User: Which surface of the helix-turn-helix domain-containing protein from Pseudomonadota does this antibody Fv cover?

Target: MKDDKTPAPLAYSPLDAARRLGVGRSTIYELIKSGDLEVSKLGQRTLIHADSCDRVLEKFRVKSSSRA

Starting Fv: VH: EVQLVESGGGLVQPGGSLRLSCAASGFTFSKYWMSWVRQAPGKGLEWVANISPRSGSTYYLDSLKGRFTISRDNAKNSLYLQMNSLRAEDTAVYYCARFDPYEFKGLDPWGQGTLVTVSS VL: DIQMTQSPSSLSASVGDRVTITCRASQGIIILLAWYQQKPGKAPKLLLYAANKLQSGVPSRFSGSGSGTDFTLTISSLQPEDFATYYCQQIYSGSGTFGQGTKVEIK

Expert: It covers a largely hydrophobic patch formed by the N-terminal loop, P7 to L10, and the strand region around S40, L42 and L47. All structures and binding effects described here are computed, not measured. H: and L: mark the binder's heavy and light chains, numbered sequentially along each, and target residues have no prefix. Each variant is compared with the parent, the best design so far.

User: What does H:W33Y+H:P101V+H:F104V+L:S93F do?

Expert: In the parent, H:W33 and H:P101 rest on L10, H:F104 lies across S40, K41, L42 and L47, and L:S93 touches P7. Predicted affinity decreases. No reliable binding pose emerges, and this variant alone cannot show which edit is responsible.

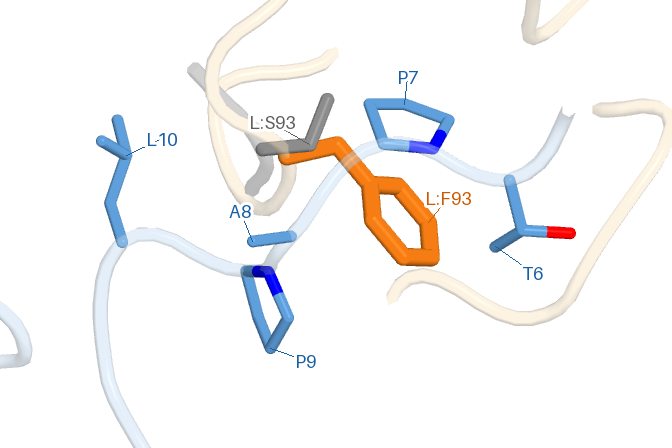
The L:S93F edit beside target T6 to L10, with the old side chain gray, the new one orange and the target blue. Dashes in these pictures mark polar contacts in a single prediction; only those that persist from model to model count as bonds in the text.

User: What about L:G94P, in CDR-L3?

Expert: The glycine makes a backbone hydrogen bond with A8. Predicted affinity stays about the same, so the parent remains. Proline has no amide hydrogen to donate, and the bond disappears, but its ring settles against P7 and L10. The new packing may offset the loss.

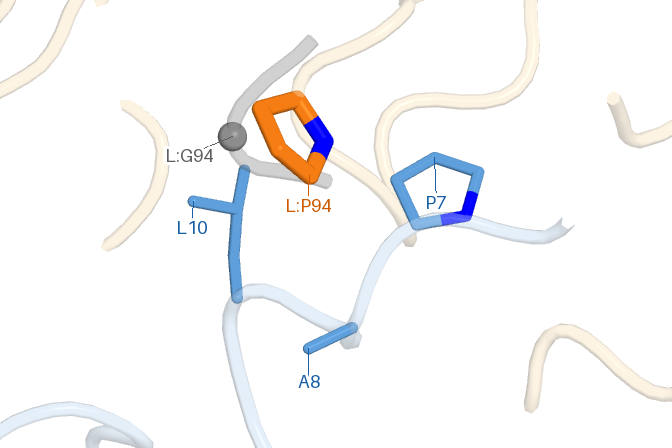
L:G94P with target P7, A8 and L10.

User: How does H:Y102K fare, in CDR-H3?

Expert: The tyrosine hydrogen-bonds to D51 and the L10 backbone, lies against H49 and D51, and bonds to S40 through its own backbone. There is little change in predicted affinity, and the edit is left out. The pose shifts, and lysine retains only the S40 bond. The ring appears dispensable, perhaps because H:F104 compensates by reaching A11 and H49.

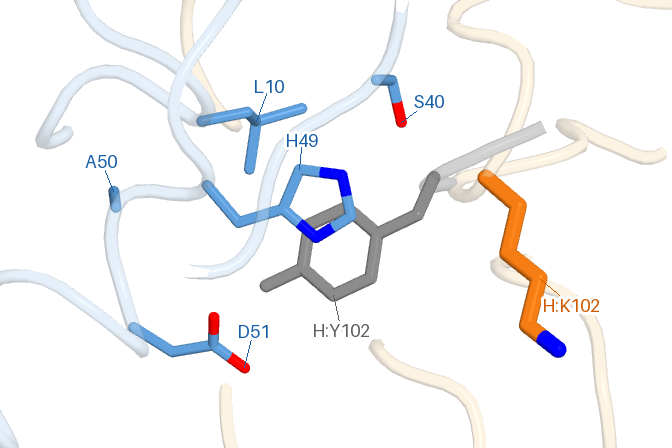
H:Y102K with target L10, S40, H49, A50 and D51.

User: And H:F104V on its own?

Expert: This removes the ring spanning S40, K41, L42 and L47. Predicted affinity decreases, and the complex has no dependable pose. Valine is probably too short to cover the patch. This edit could be enough to explain the first variant's decline, though that does not clear its companions.

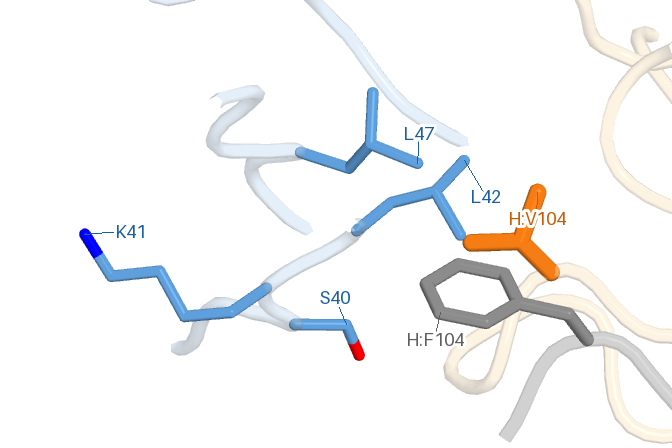
H:F104V with target S40, K41, L42 and L47.

User: What happens with L:Y92W?

Expert: L:Y92 sits against P9 and forms a backbone-to-backbone hydrogen bond with L10. Predicted affinity increases, making this the new parent. Tryptophan keeps both interactions, while H:Y102 leaves D51 and packs against L10. A broader ring may cover P9 better, although the heavy-chain adjustment could also contribute.

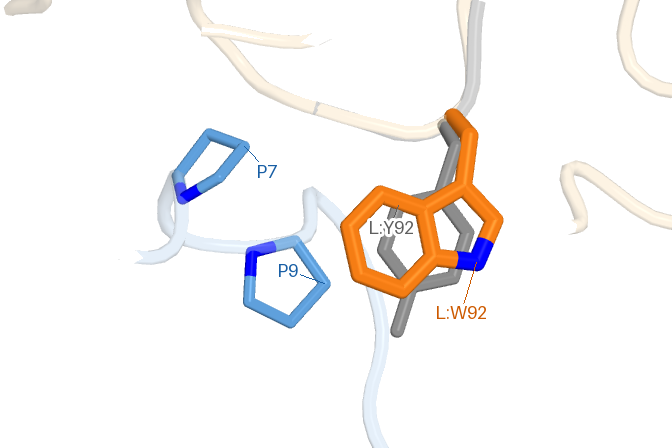
L:Y92W with target P7 and P9.

User: What does L:K53L do, in CDR-L2?

Expert: The lysine has no persistent contact with the target. Predicted affinity decreases sharply, and the parent keeps its lysine. The leucine does reach L42, while H:R54 loses contact with R55. These changes do not readily explain so large a drop, but they show that an added hydrophobic contact is no guarantee of improvement.

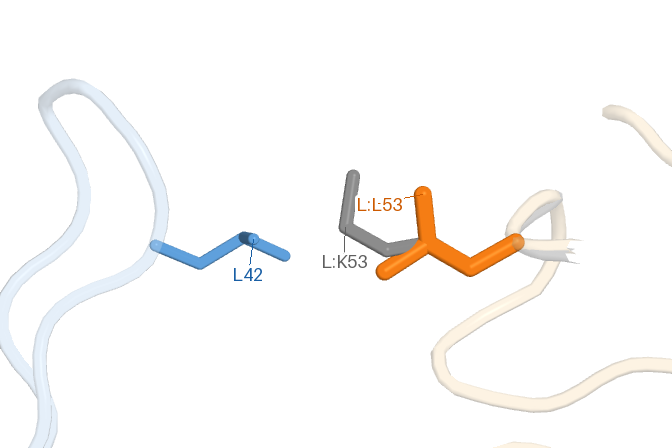
L:K53L near target L42, with the old binder overlaid on the new pose.

User: What about H:P101V+L:K53L+L:W92Y+L:G94P?

Expert: H:P101 touches L10, L:K53 has no lasting contact, L:W92 meets P9 and bonds to the L10 backbone, and L:G94 bonds to A8. Predicted affinity increases, and all four edits pass into the new parent.

The pose shifts. H:V101 stays on L10, L:L53 reaches L42, the restored L:Y92 keeps the tryptophan's interactions, and L:P94 meets P7 and L10. H:F104 gains L10 and A11, and H:Y102 adds a backbone bond to H49. H:W33 and H:S52 leave D51, and H:R54 moves away from the like-charged R55. Closer hydrophobic packing and less repulsion may both help, but no single edit can take the credit. Given its earlier result, L:K53L seems to depend on its surroundings.

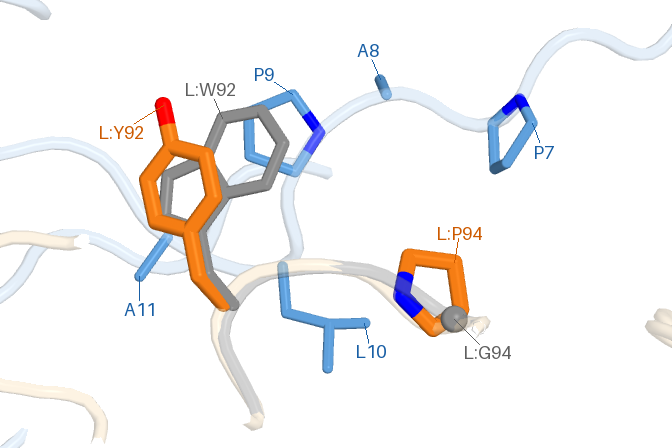
L:W92Y and L:G94P with target P7 to A11, the old binder overlaid on the new pose.

User: How does H:F104P compare with this parent?

Expert: The phenylalanine now touches L10, A11, S40, L42 and H49. The result is a large decrease in predicted affinity, so it stays. Proline reaches only L42, H:Y102 loses its bond to H49, and L:I31 and L:A50 come off L42. Like valine, proline probably lacks the reach, and it may also distort the loop.

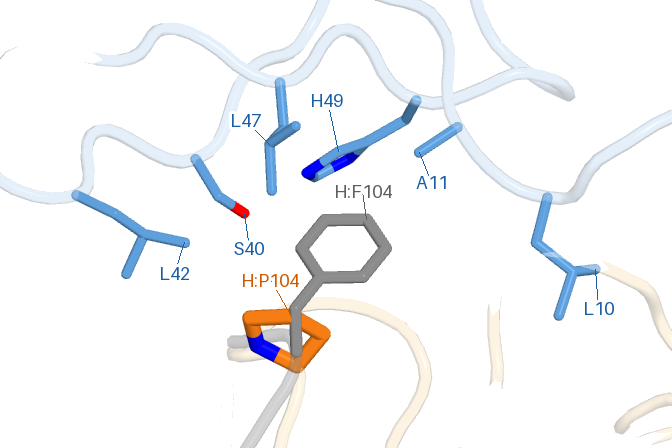
H:F104P with target L10, A11, S40, L42, L47 and H49.

User: And L:G96S?

Expert: This CDR-L3 glycine makes no regular contact with the target. Predicted affinity increases, and the edit joins the parent. Serine makes no regular contact either, so the interface offers no direct explanation. It might steady the loop by restricting backbone freedom.

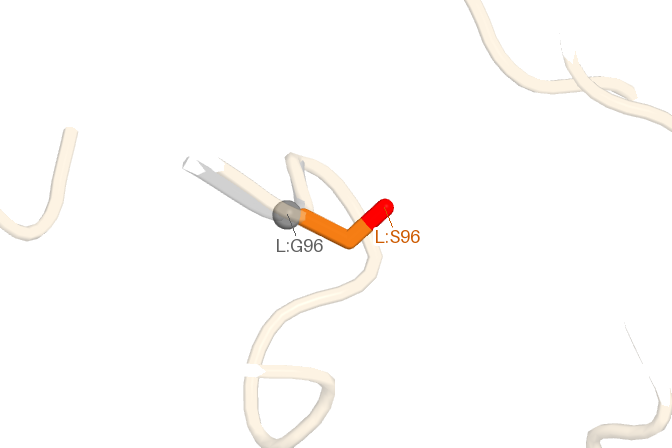
L:G96S, with no target residue near enough to be drawn.

User: What does L:I31W do, in CDR-L1?

Expert: The isoleucine lies against L42 and R45. Predicted affinity decreases steeply, and the edit is dropped. Tryptophan touches R45 and L47 but leaves L42, and L:I30 loses L47. New hydrogen bonds from L:A50 and L:N52 to R45 do not make up for it. The bulky ring probably disrupts the fit of the smaller aliphatic side chains along the strands.

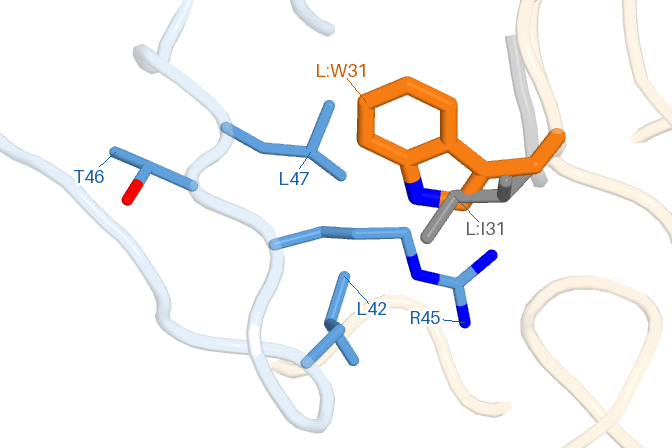
L:I31W with target L42, R45, T46 and L47.

User: How about H:F99R?

Expert: H:F99 is among the side chains surrounding L10. Here predicted affinity decreases by a wide margin, and the parent is unchanged. Arginine only grazes L10. The likely cost is the loss of a flat hydrophobic surface, together with a charge placed beside a leucine that cannot pair with it.

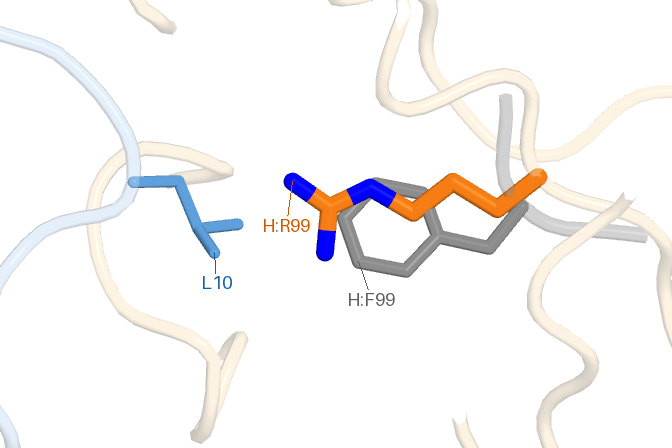
H:F99R with target L10.

User: What happens with L:S95A?

Expert: The serine just brushes P7. Predicted affinity holds roughly level, and serine stays. Alanine makes fuller contact with P7, L:S67 gains a hydrogen bond to R45, and L:L53 loses G43. These small exchanges seem to balance or to matter little.

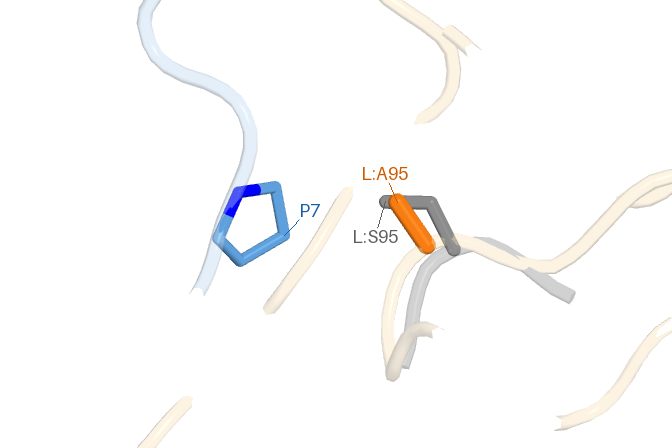
L:S95A with target P7.

User: And H:F104L?

Expert: The parent's ring still spans L10, A11, S40, L42 and H49. Predicted affinity is essentially unchanged, so phenylalanine is retained. Leucine nestles against A11, L42 and L47. Set beside valine and proline, this suggests that the site needs hydrophobic reach more than an aromatic ring.

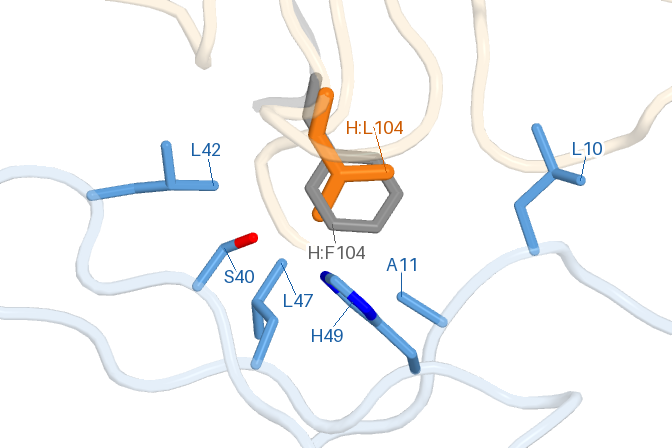
H:F104L with target L10, A11, S40, L42, L47 and H49.

User: What does L:I91D do?

Expert: The isoleucine has only glancing contact with L10. Predicted affinity decreases, and the edit is not kept. Aspartate is similarly marginal to L10. L:L53 loses G43, but that also happens with L:S95A at no apparent cost, so the contacts explain little. A charge may be unwelcome so near the hydrophobic center of the interface.

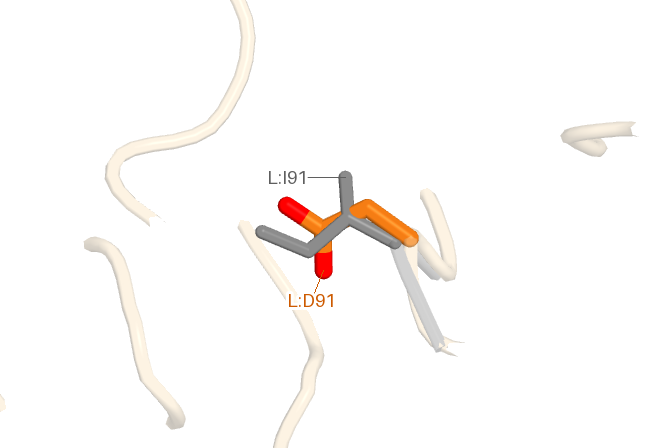
L:I91D, with no target residue near enough to be drawn.

User: How does H:E103P fare?

Expert: The glutamate skims S40 and L42. Predicted affinity remains about where it is, and the parent stands. Proline skims the same residues, while neighboring H:Y102 trades its backbone bonds to S40 and H49 for a bond to the L10 backbone and contact with D51. The loop seems to have comparable alternative arrangements.

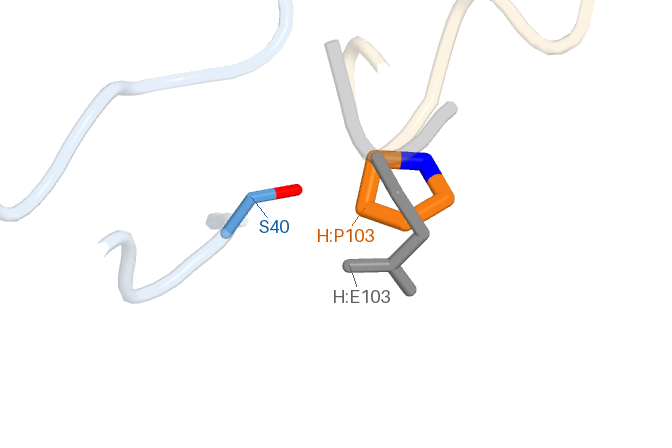
H:E103P with target S40.

User: Which design is best overall, and what does this target want from a binder?

Expert: The best carries H:P101V+L:K53L+L:G94P+L:G96S, with L:Y92 as at the start. Its predicted affinity is far above that of the starting Fv, though confidence in the modelled interface is only moderate.

Final Fv: VH: EVQLVESGGGLVQPGGSLRLSCAASGFTFSKYWMSWVRQAPGKGLEWVANISPRSGSTYYLDSLKGRFTISRDNAKNSLYLQMNSLRAEDTAVYYCARFDVYEFKGLDPWGQGTLVTVSS VL: DIQMTQSPSSLSASVGDRVTITCRASQGIIILLAWYQQKPGKAPKLLLYAANLLQSGVPSRFSGSGSGTDFTLTISSLQPEDFATYYCQQIYSPSSTFGQGTKVEIK

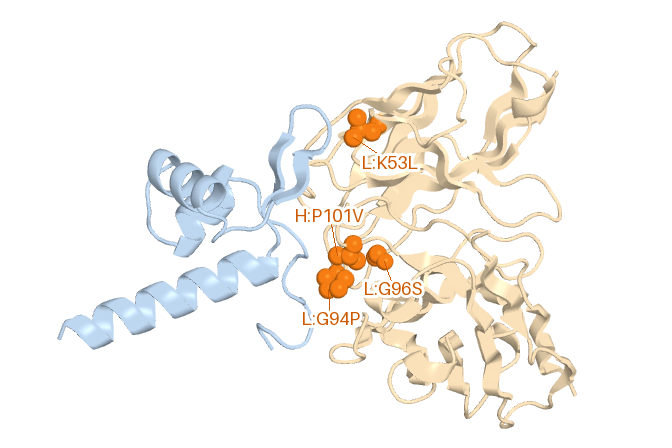
The whole final complex, with the target pale blue, the binder pale orange and side chains that differ from the start as orange spheres.

The predictions favor a hydrophobic enclosure for L10, built from H:W33, H:F99, H:V101, H:F104 and L:P94. They favor an aromatic residue at L:92, tyrosine or tryptophan, lying on P9 with its backbone bonded to L10. At H:104, phenylalanine or leucine gives the reach needed to span from A11 to L42. Along the strands, aliphatic L:I30, L:I31 and L:L32 cover L42, R45 and L47 between them.

Leucine at L:53 is supported only in combination, and serine at L:96 is preferred to glycine despite having no steady contact. H:102, H:103 and L:95 tolerate the substitutions tried, and extra hydrogen bonds are no sure gain. The predictions argue against valine or proline at H:104, tryptophan at L:31, and charged residues near L10, such as arginine at H:99 or aspartate at L:91.